# Mutations in an antibody Fv against a GIY-YIG domain-containing protein

The target is a GIY-YIG domain-containing protein from bacterial candidate phyla.

Target sequence: MYYVYILFSKKDGNLYIGYTNDLKRRLREHKSGQSIATRNRLPLLLIHYESYLKWSDAKRREKFLKGGKGRAEFKIQLQDILRELGYKHL

Starting Fv, each chain numbered sequentially: VH: EVQLVQSGAEVKKPGSSVKVSCKASGGNFKHNYISWVRQAPGQGLEWMGGILIVADLTNYAQKFQGRVTITADESTSTAYMELSSLRSEDTAVYYCARGVKKGYFWYVDSWGQGTLVTVSS VL: NFMLTQPHSVSESPGKTVTISCTRSSGDITLNDIYWYQQRPGSAPTTVIYRNKNLFSGVPDRFSGSIDSSSNSASLTISGLKTEDEADYYCQSTVYSDYYEVFGGGTKLTVL

All structures and effects described here are computed predictions, plausible but untested by experiment.

Step 1. Heavy-chain Tyr104Gln + light-chain Ser97Phe. In CDR-H3, Tyr104 lies against target His48, Gln77 and Leu78 and hydrogen-bonds to Glu73. In CDR-L3, Ser97 hydrogen-bonds to target Glu84 and touches Leu85. Predicted affinity decreases sharply, so the starting design remains the parent. Gln104 retains only target Gln77, while Phe97 meets target Leu46 instead. Losing packing and hydrogen bonds at both sites probably explains the drop.

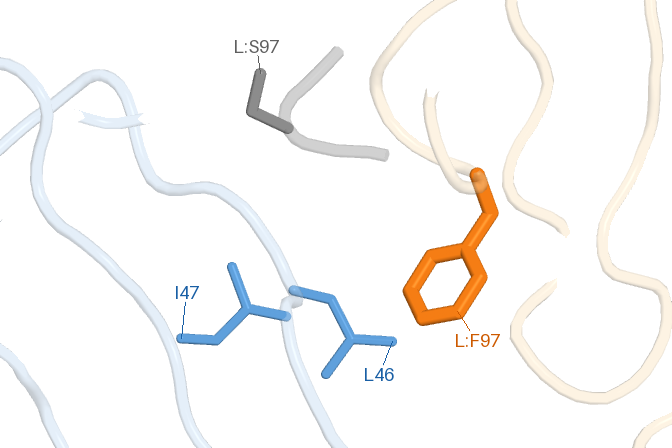
Light-chain Ser97Phe near target Leu46 and Ile47, with the parent overlaid on the new pose (old side chain gray, new orange, target blue). Dashes in these pictures mark polar contacts in a single prediction; a bond that most other predictions lack is treated as absent in the text.

Step 2. Heavy-chain Leu57Phe + light-chain Ser97Glu. Leu57, in CDR-H2, rests on target Leu46, and Ser97 bonds to target Glu84. The pair is predicted to diminish binding greatly and is dropped. The variant cannot be placed reliably, so repulsion between the new glutamate and target Glu84 is only a possibility.

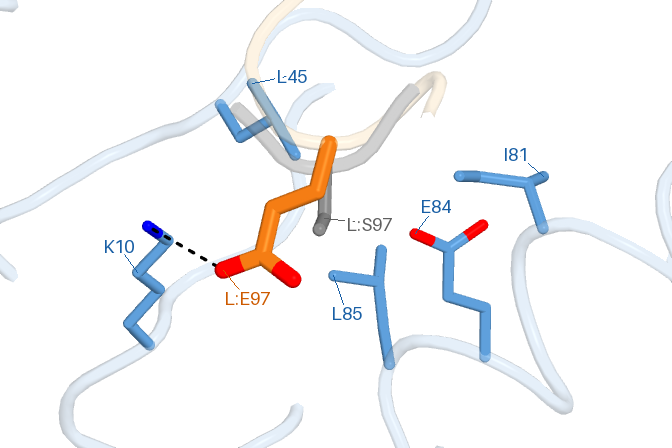
Light-chain Ser97Glu with target Lys10, Glu84 and Leu85.

Step 3. Heavy-chain Leu52Ile + light-chain Tyr99Leu. Leu52, in CDR-H2, grazes target Leu46 and Tyr49, while Tyr99, in CDR-L3, hydrogen-bonds to the backbone of that leucine. This variant is predicted to bind more weakly, and the parent stays. Neither replacement holds a steady contact, and heavy-chain Lys101 loses its bond to the target Tyr49 backbone. Removing the tyrosine hydroxyl is one likely cost.

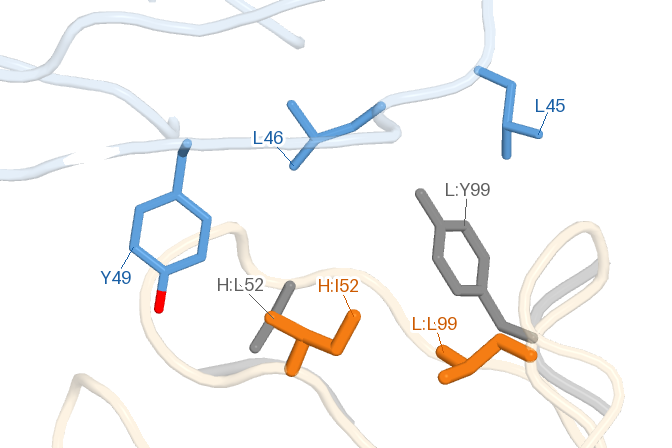
Light-chain Tyr99Leu + heavy-chain Leu52Ile with target Leu45, Leu46 and Tyr49.

Step 4. Heavy-chain Ala55Tyr + light-chain Val95Asn. Ala55, in CDR-H2, just reaches target Leu23, Lys24, Leu27 and Leu46. Val95, in CDR-L3, brushes target Glu84. Predicted affinity decreases steeply, and neither mutation is kept. No dependable structure shows why, though tyrosine may be too large for the space around Ala55.

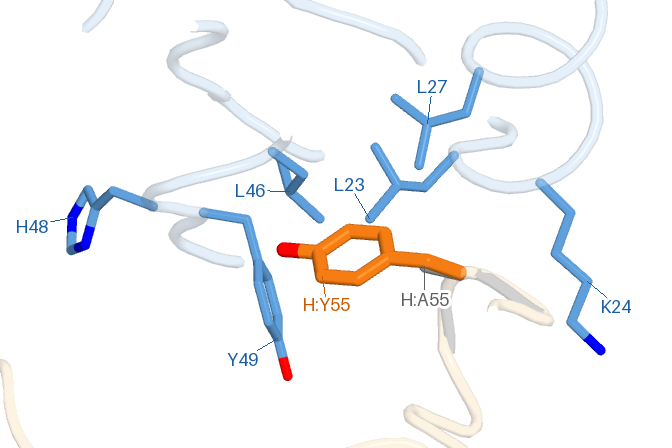
Heavy-chain Ala55Tyr, overlaid on the parent's pose, with target Leu23, Lys24, Leu27 and Leu46.

Step 5. Heavy-chain His31Trp + Tyr104Asn. His31, in CDR-H1, hydrogen-bonds to target Tyr49, and Tyr104 spans target His48, Glu73, Gln77 and Leu78. The mutations are predicted to diminish binding and are discarded. Trp31 lies against target Tyr3 and Tyr49, but Asn104 has no stable partner, and heavy-chain Lys101 again loses its bond. The new packing apparently cannot offset these losses.

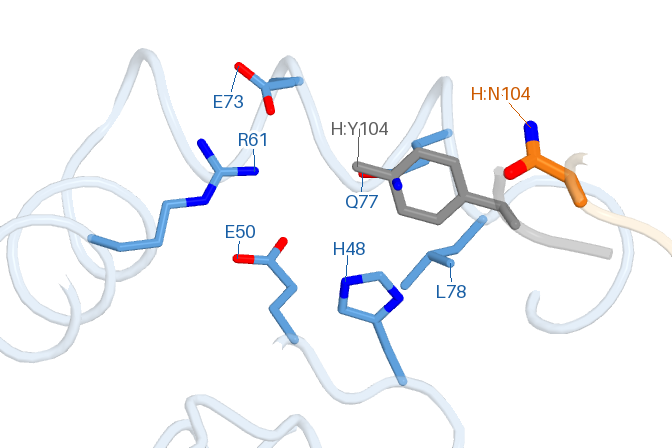
Heavy-chain Tyr104Asn with target His48, Glu73, Gln77 and Leu78.

Step 6. Heavy-chain Ala55Val + light-chain Asp33Asn. Ala55 skims the target helix bearing Leu23, Lys24 and Leu27, and Asp33, in CDR-L1, sits near target Asp80. Predicted affinity increases, and this becomes the parent. Val55 nestles against all three helix residues, while Asn33 hydrogen-bonds to target Asp80. Nearby, heavy-chain Asp56 takes over the salt bridge to target Lys24 from heavy-chain Glu74, and heavy-chain Leu57 leaves target Leu46. Filling a small hydrophobic gap and relieving charge repulsion may both contribute.

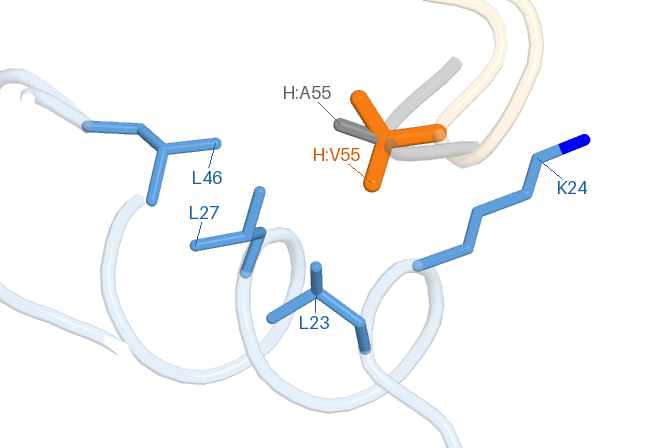
Heavy-chain Ala55Val with target Leu23, Lys24, Leu27 and Leu46.

Step 7. Heavy-chain Lys101His + light-chain Arg51Leu. Lys101, in CDR-H3, hydrogen-bonds to target His48 and the Tyr49 backbone. Arg51, in CDR-L2, forms a salt bridge with target Asp80. The variant is predicted to bind far more weakly, so the parent stands. Its placement is uncertain, but histidine lacks lysine's reach and leucine cannot pair with an acid, so both anchors are plausibly lost.

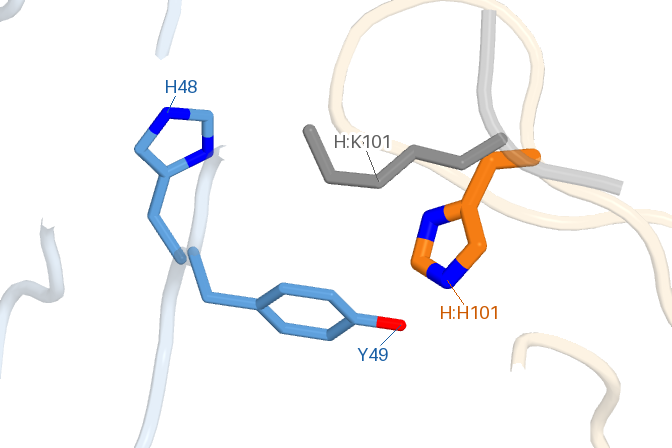
Heavy-chain Lys101His with target His48 and Tyr49.

Step 8. Heavy-chain Asp56Leu + light-chain Asp98Glu. These aspartates, in CDR-H2 and CDR-L3, form salt bridges with target Lys24 and Lys10 respectively. Predicted affinity is essentially unchanged, and the parent is retained. Glu98 preserves its bridge, while Leu56 keeps only the packing against target Lys24, suggesting that this charge pair adds little.

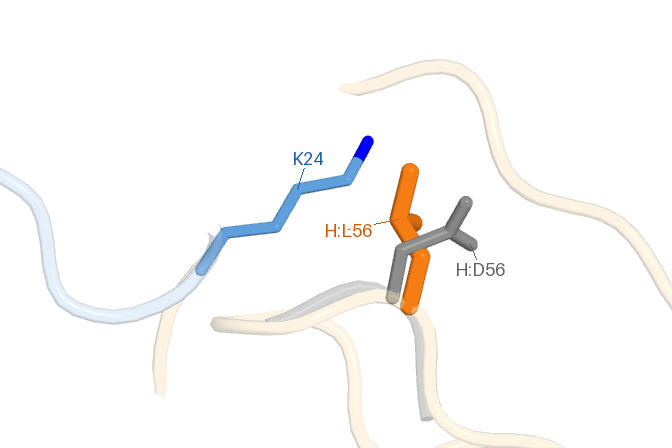
Heavy-chain Asp56Leu with target Lys24.

Step 9. Heavy-chain Lys30Glu + light-chain Leu31Val. Lys30, in CDR-H1, hydrogen-bonds to target Tyr3, and Leu31, in CDR-L1, grazes target Arg83 and Glu84. Predicted affinity decreases, and the pair is set aside. Glu30 keeps the hydrogen bond and Val31 rests on target Glu84, but heavy-chain Val55 and Tyr104 lose packing against target Lys24 and Glu73 respectively. Those indirect losses may matter, since the mutated residues' own contacts do not explain the decline.

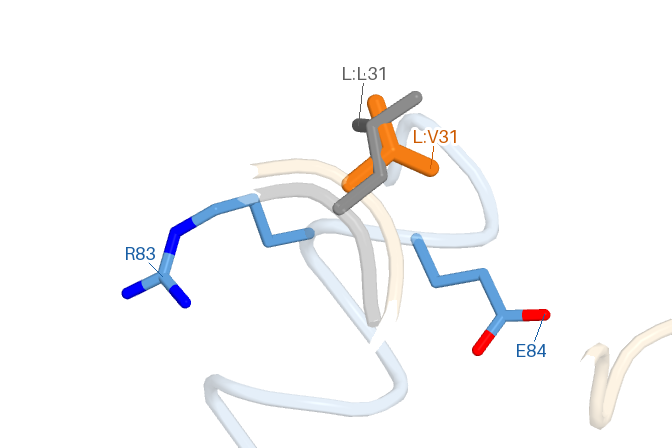
Light-chain Leu31Val with target Arg83 and Glu84.

Step 10. Heavy-chain Asp56Gln + Tyr104Gln. Asp56 pairs with target Lys24. In this parent, Tyr104 hydrogen-bonds to both target Arg61 and Glu73, alongside its ring contacts. Much weaker binding is predicted, and the parent stays. Gln56 touches the lysine without a salt bridge, and Gln104 reaches only target Gln77. Because step 8 tolerates losing that bridge, the missing tyrosine is the likelier cause.

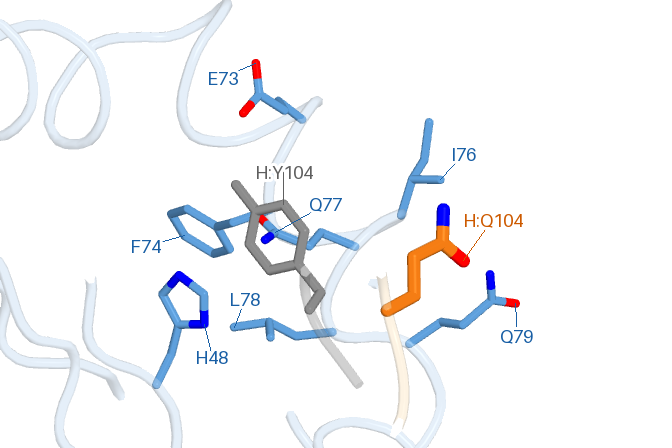
Heavy-chain Tyr104Gln with target His48, Glu73, Gln77 and Leu78.

Step 11. Heavy-chain Leu52Ile + Tyr104Phe. Leu52 brushes target Leu46, while Tyr104 supplies ring packing and bonds to target Arg61 and Glu73. The combination is predicted to diminish binding and is not kept. Ile52 has no lasting contact. Phe104 still lies against target His48, Gln77 and Leu78 but loses the hydrogen bonds. The hydroxyl therefore seems useful, although Leu52Ile, also present in step 3, may share the cost.

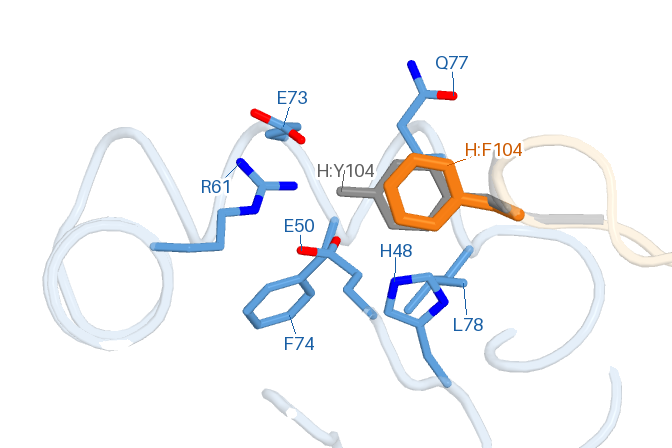
Heavy-chain Tyr104Phe with target His48, Arg61, Glu73, Gln77 and Leu78.

Step 12. Heavy-chain Tyr104Glu + Trp106Ile. Tyr104 contacts target His48, Arg61, Glu73, Gln77 and Leu78, while its CDR-H3 neighbor Trp106 only skims target Tyr49. A large decrease in predicted affinity leaves the parent in place. Glu104 retains just target Gln77 and Leu78, and Ile106 finds no steady partner. Losing the ring and placing an acid near target Glu73 probably both hurt.

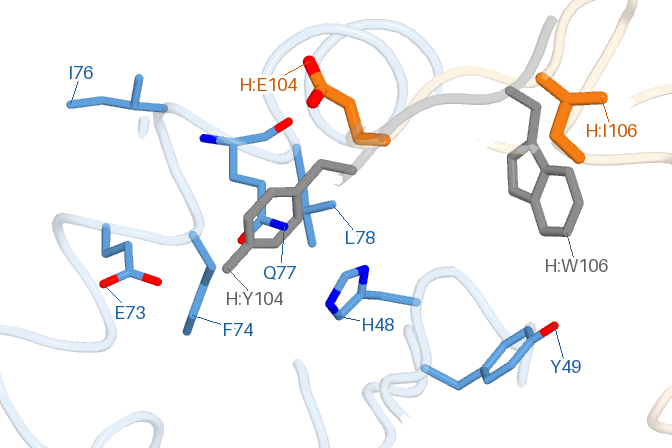
Heavy-chain Tyr104Glu + Trp106Ile with target His48, Tyr49, Glu73, Gln77 and Leu78.

Step 13. Heavy-chain Val54Ile + light-chain Thr30Asn. Val54, in CDR-H2, sits against target Tyr3 and Tyr49, and Thr30, in CDR-L1, just reaches target Arg83. Together they are predicted to boost binding, and both carry forward. Ile54 keeps both tyrosines and extends to target Leu23, while Asn30 gains a backbone hydrogen bond with target Arg83. Either addition could account for the gain.

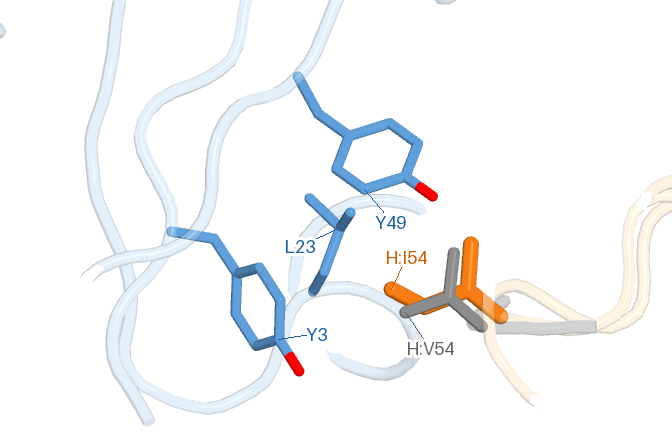
Heavy-chain Val54Ile with target Tyr3, Leu23 and Tyr49.

Step 14. Light-chain Asn33Leu + Arg51Gly. Both original residues engage target Asp80, Asn33 by a hydrogen bond and Arg51 by a salt bridge. The variant is predicted to bind much more weakly and is dropped. Leu33 presses against the aspartate and Gly51 makes no stable contact, probably leaving the charge beside a nonpolar group without its polar partners.

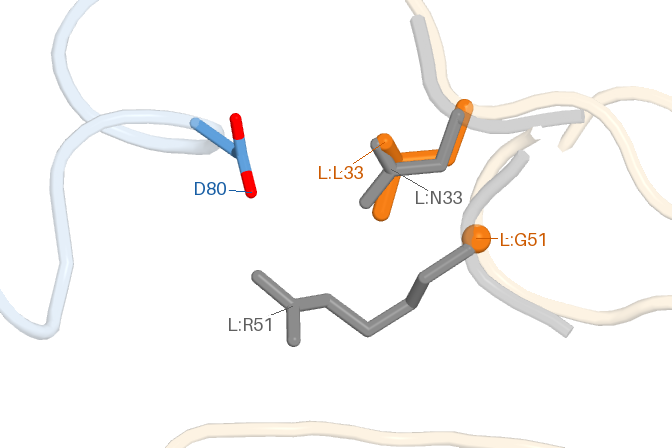
Light-chain Asn33Leu + Arg51Gly with target Asp80.

Step 15. Light-chain Leu31Val + Asp98Phe. Leu31 lightly touches target Asp80, Arg83 and Glu84, and Asp98 forms a salt bridge with target Lys10. Predicted affinity increases, and both mutations are kept. Val31 settles against target Glu84, while Phe98 gives up the bridge and merely grazes target Leu46. Light-chain Tyr96 trades target Ile81 for packing against Leu45, Glu84 and Leu85, so a reseated CDR-L3 may explain the gain. Leu31Val also appears in step 9, so its value may depend on the accompanying mutations.

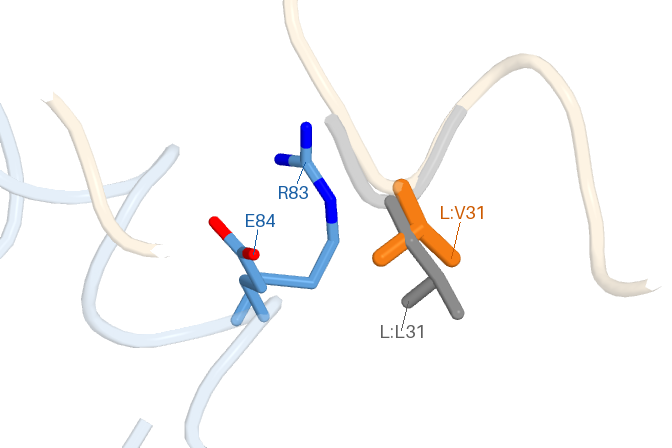
Light-chain Leu31Val with target Arg83 and Glu84.

The best design comes from step 15 and is predicted to bind far more tightly than the start, with a confidently modelled interface. It carries heavy-chain Val54Ile + Ala55Val and light-chain Thr30Asn + Leu31Val + Asp33Asn + Asp98Phe.

Final Fv: VH: EVQLVQSGAEVKKPGSSVKVSCKASGGNFKHNYISWVRQAPGQGLEWMGGILIIVDLTNYAQKFQGRVTITADESTSTAYMELSSLRSEDTAVYYCARGVKKGYFWYVDSWGQGTLVTVSS VL: NFMLTQPHSVSESPGKTVTISCTRSSGDINVNNIYWYQQRPGSAPTTVIYRNKNLFSGVPDRFSGSIDSSSNSASLTISGLKTEDEADYYCQSTVYSFYYEVFGGGTKLTVL

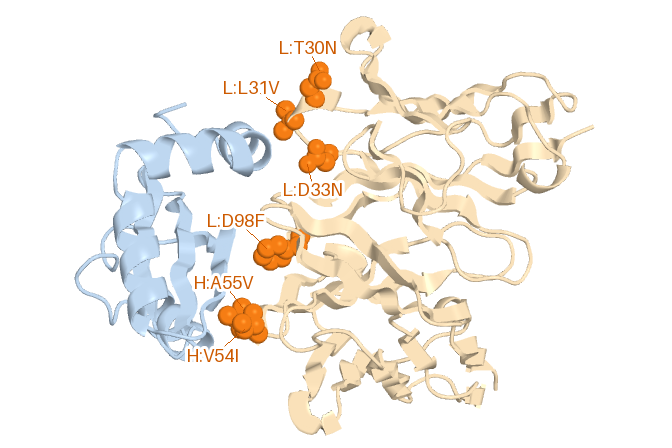
The final complex, with the target pale blue, the Fv pale orange and side chains that differ from the start as orange spheres.

In the heavy chain, the predictions favor tyrosine at 104, with its ring against target His48, Gln77 and Leu78 and hydrogen bonds to Arg61 and Glu73. They also favor a long hydrogen-bond donor, Lys101, for target His48 and Tyr49. Modest branched side chains suit CDR-H2: Ile54 against target Tyr3 and Tyr49, and Val55 against target Leu23, Lys24 and Leu27.

In the light chain, they favor positive Arg51 and neutral, polar Asn33 near target Asp80. Val31, Asn32 and Tyr96 gather around target Glu84, and Tyr99 bonds to the target Leu46 backbone. Salt bridges to target Lys10 and Lys24 appear dispensable.

The predictions disfavor replacing heavy-chain Tyr104, putting a large ring at heavy-chain 55, enlarging light-chain Ser97, or stripping target Asp80 of polar partners. Every step pairs two mutations, so these single-position preferences remain inferences.